Nanobody variants against an Enterococcus ArpU family regulator

The starting design is a 119-residue nanobody that rests all three CDRs on helices and loops of its target, an ArpU family phage packaging/lysis transcriptional regulator from Enterococcus. All structures and binding changes here come from computer prediction, not from laboratory measurement.

Target sequence: MIELLNEIDKKASRKNAKKVLNKYRVLEKIAGRKITLQGVEISDMPKGQASHDTLENQIIKRIDAENECLNILEAIDQLADRERKTLKLAFISSNPCTTLQMAYELQYSERSIERIKSNALIQFAYAYKNGELLVWR

Starting nanobody: ELQLVESGGGLVQAGGSLTVSCAASGFMFKIIISGWSRQAPGKERELVAAITVNGSIHYADTVKGRFTISRDNAKNTLYLQMNSLKPEDTAMYYCAKRGFGSGTPTVYWGQGTQVTVSG

Modelled complex:
Amino acid sequence: MIELLNEIDKKASRKNAKKVLNKYRVLEKIAGRKITLQGVEISDMPKGQASHDTLENQIIKRIDAENECLNILEAIDQLADRERKTLKLAFISSNPCTTLQMAYELQYSERSIERIKSNALIQFAYAYKNGELLVWR
Amino acid sequence: ELQLVESGGGLVQAGGSLTVSCAASGFMFKIIISGWSRQAPGKERELVAAITVNGSIHYADTVKGRFTISRDNAKNTLYLQMNSLKPEDTAMYYCAKRGFGSGTPTVYWGQGTQVTVSG
Repeated sequence: MIELLNEIDKKASRKNAKKVLNKYRVLEKIAGRKITLQGVEISDMPKGQASHDTLENQIIKRIDAENECLNILEAIDQLADRERKTLKLAFISSNPCTTLQMAYELQYSERSIERIKSNALIQFAYAYKNGELLVWR
Repeated sequence: ELQLVESGGGLVQAGGSLTVSCAASGFMFKIIISGWSRQAPGKERELVAAITVNGSIHYADTVKGRFTISRDNAKNTLYLQMNSLKPEDTAMYYCAKRGFGSGTPTVYWGQGTQVTVSG
């Protein structure tokens, strides 16, 4: 029933999904958690530095990072409950969870977590920007 | 619920051309992929062509260069232009759309339209 058209390359699509999800924590820092991103980046830059890294460019980078974080979170929100929770623990939470930690937190075996995570990456590839990450067979 | 109705099938001679259409009506939530599959007697259903909501297009190797998938979003209609038809293209042609919601991909199928290529 669910796998009917056989239209996508699941391995390649999971790879694309994982590549996007792996960027989340860096993007969140760039988007400007006040304590983490603004304090570090602003304090490390000399005032009056010319040309290539203006205040306007810094603001644009933060807005772009925020928008991409929102795209990722919006896609995760569309997933089934256990898949959503698994991706949040793996890629979104402040500290990454190991497979063992996810198994304890979600009450599954480690083997089940790997299966759930594999399925979650496919669901994410469908959800992210209306299927932009899907690869044809 | 989404309903898909194919039309435009018929008998055509080898080397000829035919366009099949798929009209969509009813409830349509987030559709990600629309496409055409075909099934000849005694064979498995196979994907012929697909198009994503973002415009990415895929063709089966057996129809590449001869078939063109397109859509008209204003009419909620999907098309398959079939040129240089061969007897091997004889099949029931099905419209399908894959939506995504609540973590579940869902496929909607039409009833099909028969294409018969003689010669």

With each chain numbered sequentially, the binder's I33, A50, T52, S56 and H58 gather around target W136, while its K30, I32 and V53 meet target N130. In CDR3, R98 and F100 lie against target Y126, and G103 reaches target Q78. Each candidate below carries one binder mutation and is compared with the parent, the best design so far.

Binder H58, in CDR2, rests against target W136. Does H to Y at position 58 make the binder stick better? No, predicted binding is far worse, and no reliable pose emerges. The larger ring may be awkward to fit beside the tryptophan.

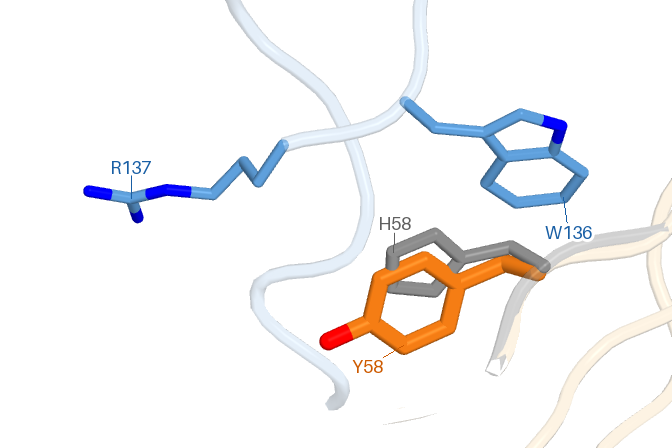
H to Y at position 58, overlaid on the parent's pose, with the old side chain gray, the new one orange, and target W136 and R137 blue. Here and below, any dashes link polar atoms that lie close in one sampled model; some don't hold up in repeat predictions, and the text doesn't count them.

Binder R98, in CDR3, hydrogen-bonds to the backbone of target I2 and leans on target Y126. What is the expected outcome of R to P at position 98? Probably much diminished binding, with no dependable placement on the target. Proline lacks arginine's reach and hydrogen-bond donors, and may also distort the loop.

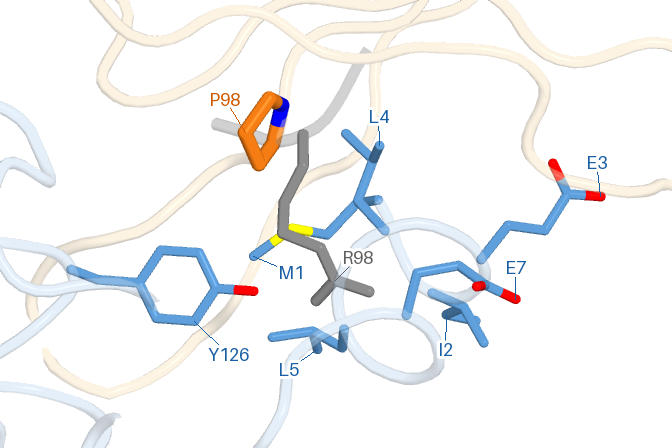
R to P at position 98, with target residues including I2 and Y126.

Binder G103, in CDR3, shares a backbone hydrogen bond with target Q78. How does G to K at position 103 affect binding strength? Predicted strength falls sharply, and the complex becomes uncertain. Such a close approach between backbones may depend on glycine's small size or flexibility.

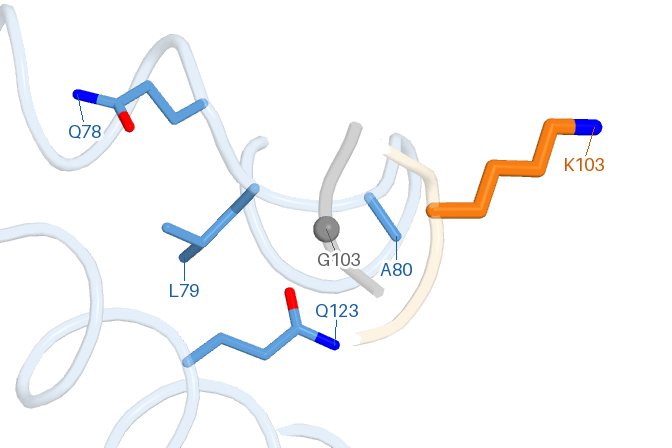
G to K at position 103, overlaid on the parent's pose near target Q78, L79, A80 and Q123.

Binder F100, in CDR3, nestles against the target's helical residues Q78, Q123, Y126 and A127. Would F to T at position 100 be preferred over the parent? No, the parent is predicted to bind far better, and the candidate finds no convincing pose. Small, polar threonine probably cannot cover the surface that the phenyl ring fills.

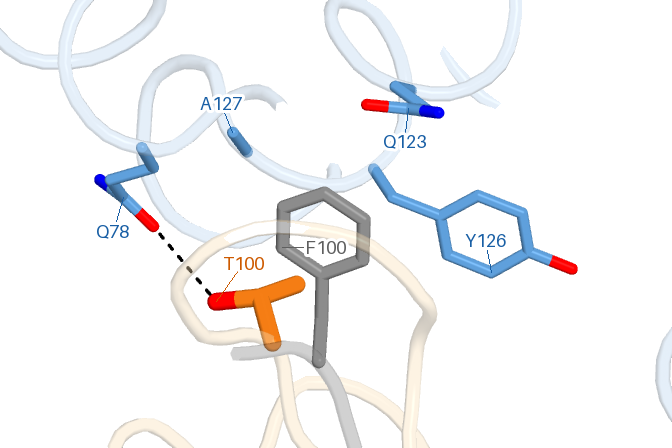
F to T at position 100, with target Q78, Q123, Y126 and A127.

Binder P105, in CDR3, has no consistent contact with the target. Does P to L at position 105 tighten the binder's hold? Yes, it improves predicted binding, and this candidate becomes the parent. L105 now lies against target Y126. Added hydrophobic contact with that ring is the likely reason, although releasing proline's backbone constraint could also help.

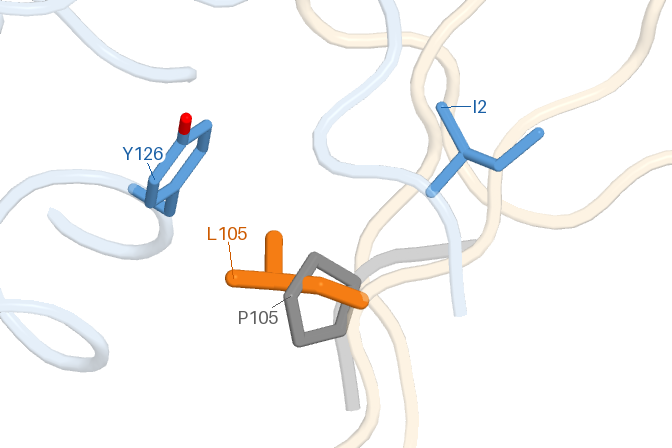
P to L at position 105, with target I2 and Y126.

Binder V53, in CDR2, touches N130 in a target loop. What should be expected from V to I at position 53? Probably improved binding, so I53 joins L105 in the parent. Isoleucine touches the same target residue. Its extra carbon may make a snugger fit, but no new partner explains the gain.

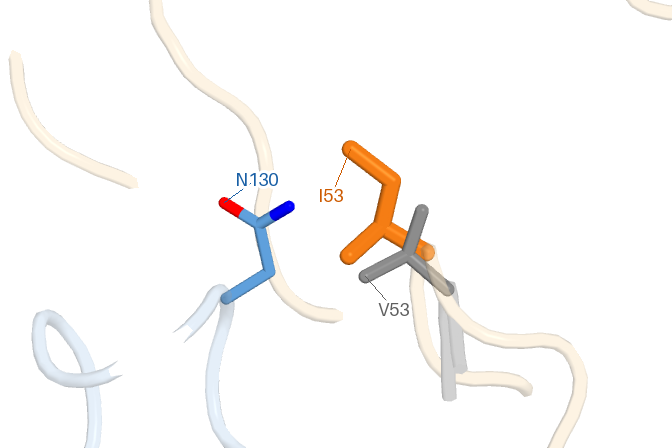
V to I at position 53, with target N130.

Binder I32, in CDR1, now contacts both Y126 and N130 of the target. What does I to L at position 32 do to binding strength? Computed strength drops steeply, leaving no trustworthy pose. The two side chains are equal in size, which suggests that the position of the branch matters here.

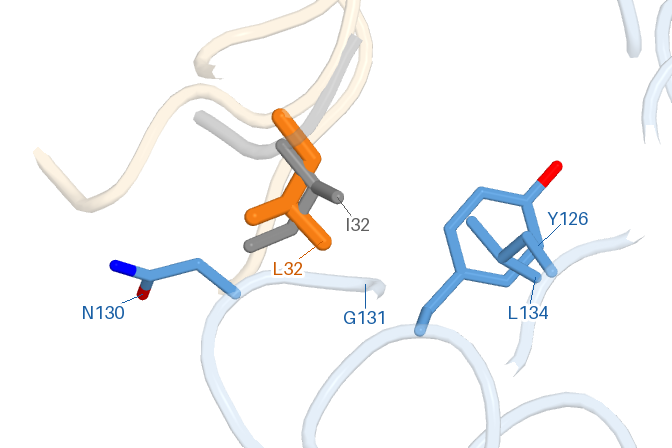
I to L at position 32, with target Y126, N130, G131 and L134.

Binder H58 still sits against target W136. Would H to P at position 58 engage the target better than the parent does? No, the parent is expected to bind much better, and the candidate cannot be placed with confidence. Proline removes the aromatic contact and may disturb the strand leading out of CDR2.

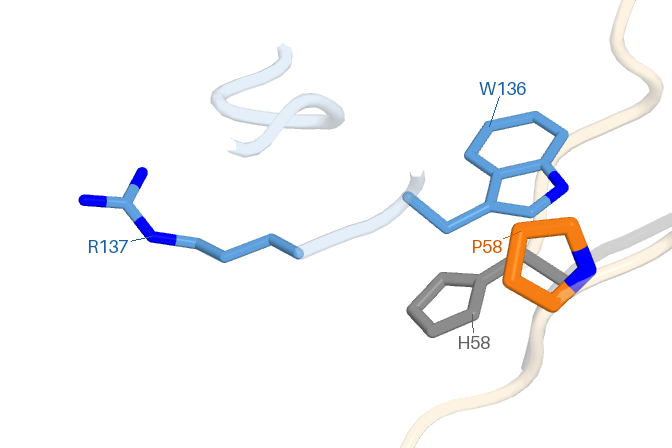
H to P at position 58, overlaid on the parent's pose near target W136 and R137.

In this parent, binder F100 touches target Q78, L79, Q123, Y126 and A127. Does F to W at position 100 make the binder stick better? No, modelled binding is far worse, with no clear docking arrangement. Since threonine also fares badly, the site seems matched to a phenyl ring, with little room for a bulkier indole.

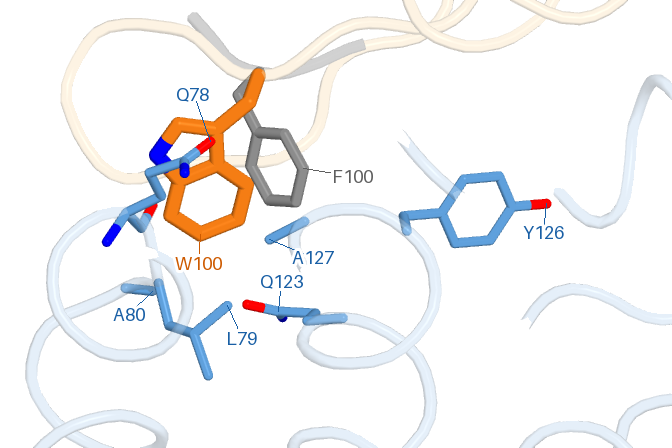
F to W at position 100, overlaid on the parent's pose among target residues including Q78, L79, Q123, Y126 and A127.

Binder I33, in CDR1, lies against target E7, L134 and W136. What is the likely outcome of I to L at position 33? Predicted binding is greatly diminished, and the pose is unreliable. As at position 32, hydrophobicity alone appears insufficient, and isoleucine's shape may be what fits between these target loops.

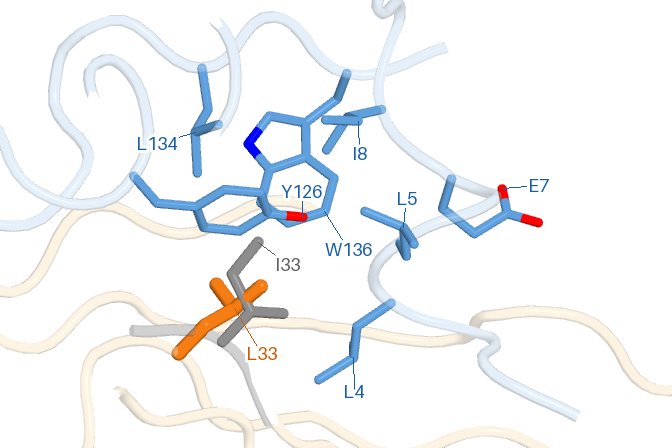
I to L at position 33, with target residues including E7, L134 and W136.

Binder A50, in CDR2, puts its methyl group against target W136. What is the impact of A to F at position 50? Predicted binding strength decreases heavily, and no credible complex results. A phenyl ring probably claims space that the target's tryptophan needs.

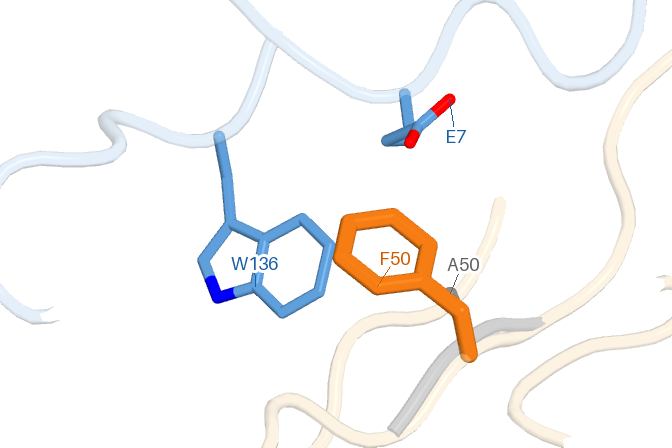
A to F at position 50, overlaid on the parent's pose near target E7 and W136.

Binder G103 only grazes target Q78, L79 and A80 in the current parent. Would G to W at position 103 be the better choice? No, the parent binds far better in the prediction, and the candidate has no settled pose. Taken with the lysine result, this suggests that light contact here does not mean spare room, or that the loop needs glycine's flexibility.

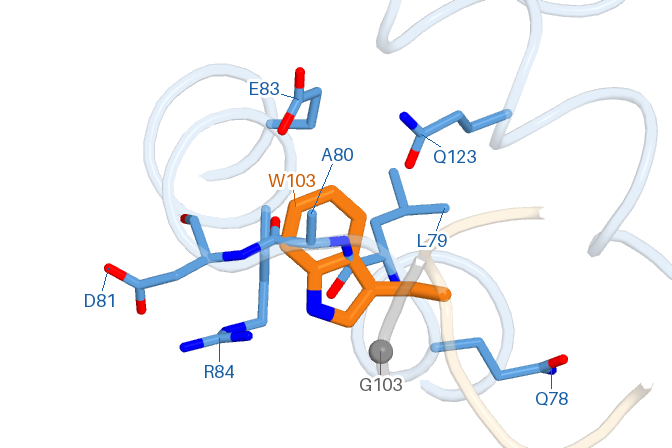
G to W at position 103, overlaid on the parent's pose near target residues including Q78, L79 and A80.

Binder V107, in CDR3, touches L4 near the target's N terminus. Does V to E at position 107 help the binder hold on? Yes, predicted binding improves, and E107 is carried forward with I53 and L105. The glutamate lies along target L4 and L5 and hydrogen-bonds to the backbone of L5. Elsewhere, binder I33, A96 and R98 gain contacts with target I8, L4 and L5 respectively, while binder W109 loses target L5. The carboxylate plausibly anchors this target loop through a backbone NH, helping it settle against the nanobody.

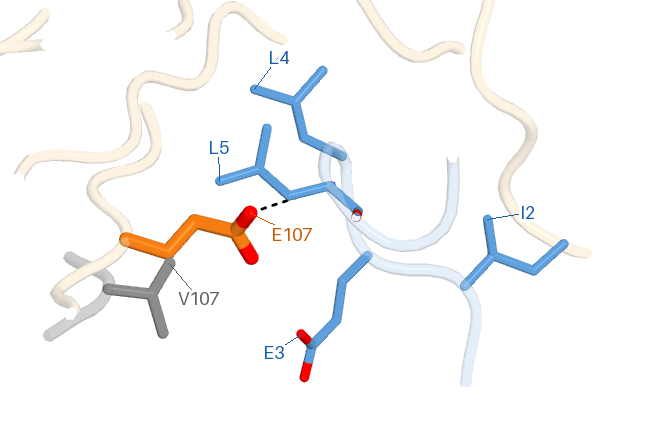
V to E at position 107, with target I2, E3, L4 and L5.

Binder I32 continues to bridge target Y126 and N130. What is the expected result of I to V at position 32? Probably much weaker binding, with the binder's placement left in doubt. Valine keeps the branch but loses a carbon, so, given the leucine result, this position seems to need both isoleucine's length and its shape.

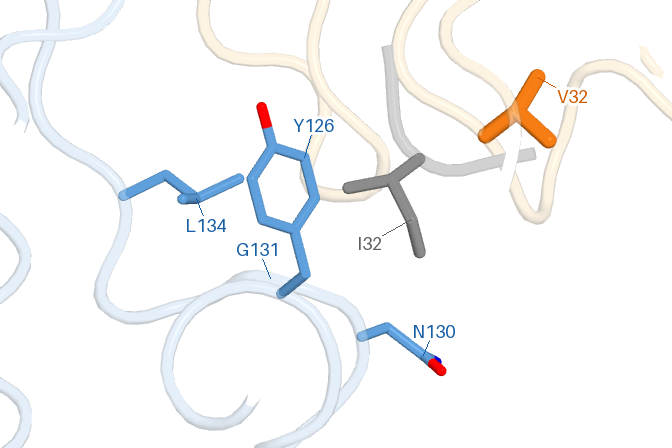
I to V at position 32, overlaid on the parent's pose near target Y126, N130, G131 and L134.

Binder I53 presses against target N130. How does I to G at position 53 change binding strength? Predicted strength decreases by a wide margin. G53 forms a backbone-to-backbone hydrogen bond with target N130, but neighbouring binder N54 loses its hydrogen bonds to the backbone of target K129 and N130 and picks up a contact with target E132. The new contacts apparently cannot repay the lost packing and bonds.

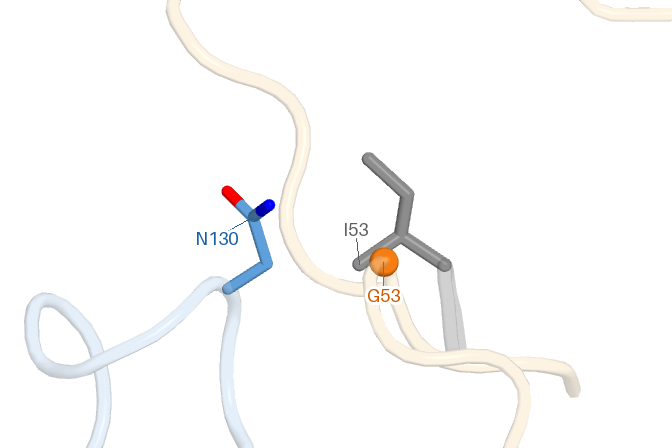
I to G at position 53, with target N130.

Binder H58 keeps its contact with target W136 in the parent bearing I53, L105 and E107. Would H to Y at position 58 be preferred in this setting? No, the parent is predicted to bind better. This time the candidate holds a pose, with Y58 against target E7 and W136, so the contacts alone do not explain the loss. The improved interface may cushion a ring that still fits less well than histidine.

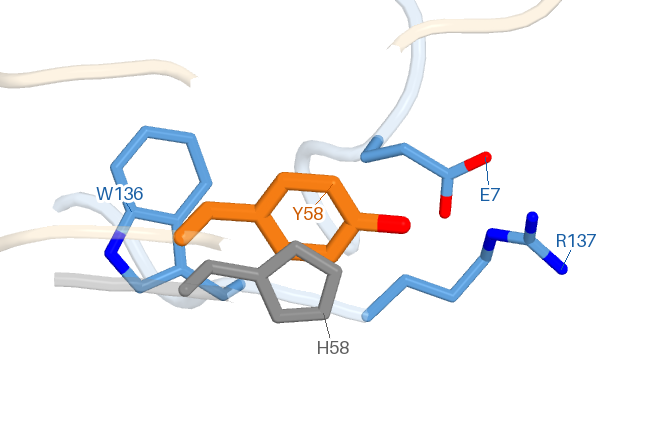
H to Y at position 58, with target E7, W136 and R137.

The best design in the series combines V to I at position 53, P to L at position 105 and V to E at position 107. It is predicted to bind far better than the start, with a confidently modelled interface.

Final nanobody: ELQLVESGGGLVQAGGSLTVSCAASGFMFKIIISGWSRQAPGKERELVAAITINGSIHYADTVKGRFTISRDNAKNTLYLQMNSLKPEDTAMYYCAKRGFGSGTLTEYWGQGTQVTVSG

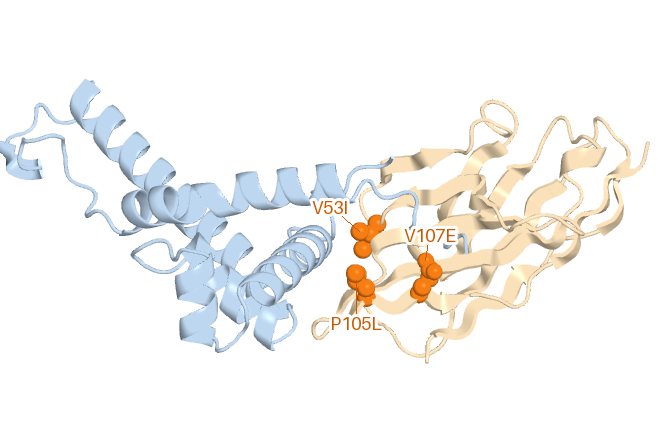
The whole final complex, with the target pale blue, the binder pale orange, and the side chains that differ from the start as orange spheres.

The predictions favor closely fitted hydrophobic side chains around target Y126 and N130: phenylalanine at binder position 100, leucine at 105, and isoleucine at 32 and 53. Along the target loop bearing L134 and W136, they favor isoleucine at binder position 33, a small alanine at 50 and histidine at 58. Target backbone offers further holds, at L5 for a glutamate at binder position 107 and at Q78 for a glycine at 103.

The same predictions argue against large side chains at binder positions 50 and 103, proline at 58 or 98, tyrosine at 58, glycine at 53, and threonine or tryptophan at 100. Even the mild-looking changes to leucine at 32 or 33, or to valine at 32, carry a large predicted cost, so this target appears to want the exact shape of a side chain as much as its chemistry.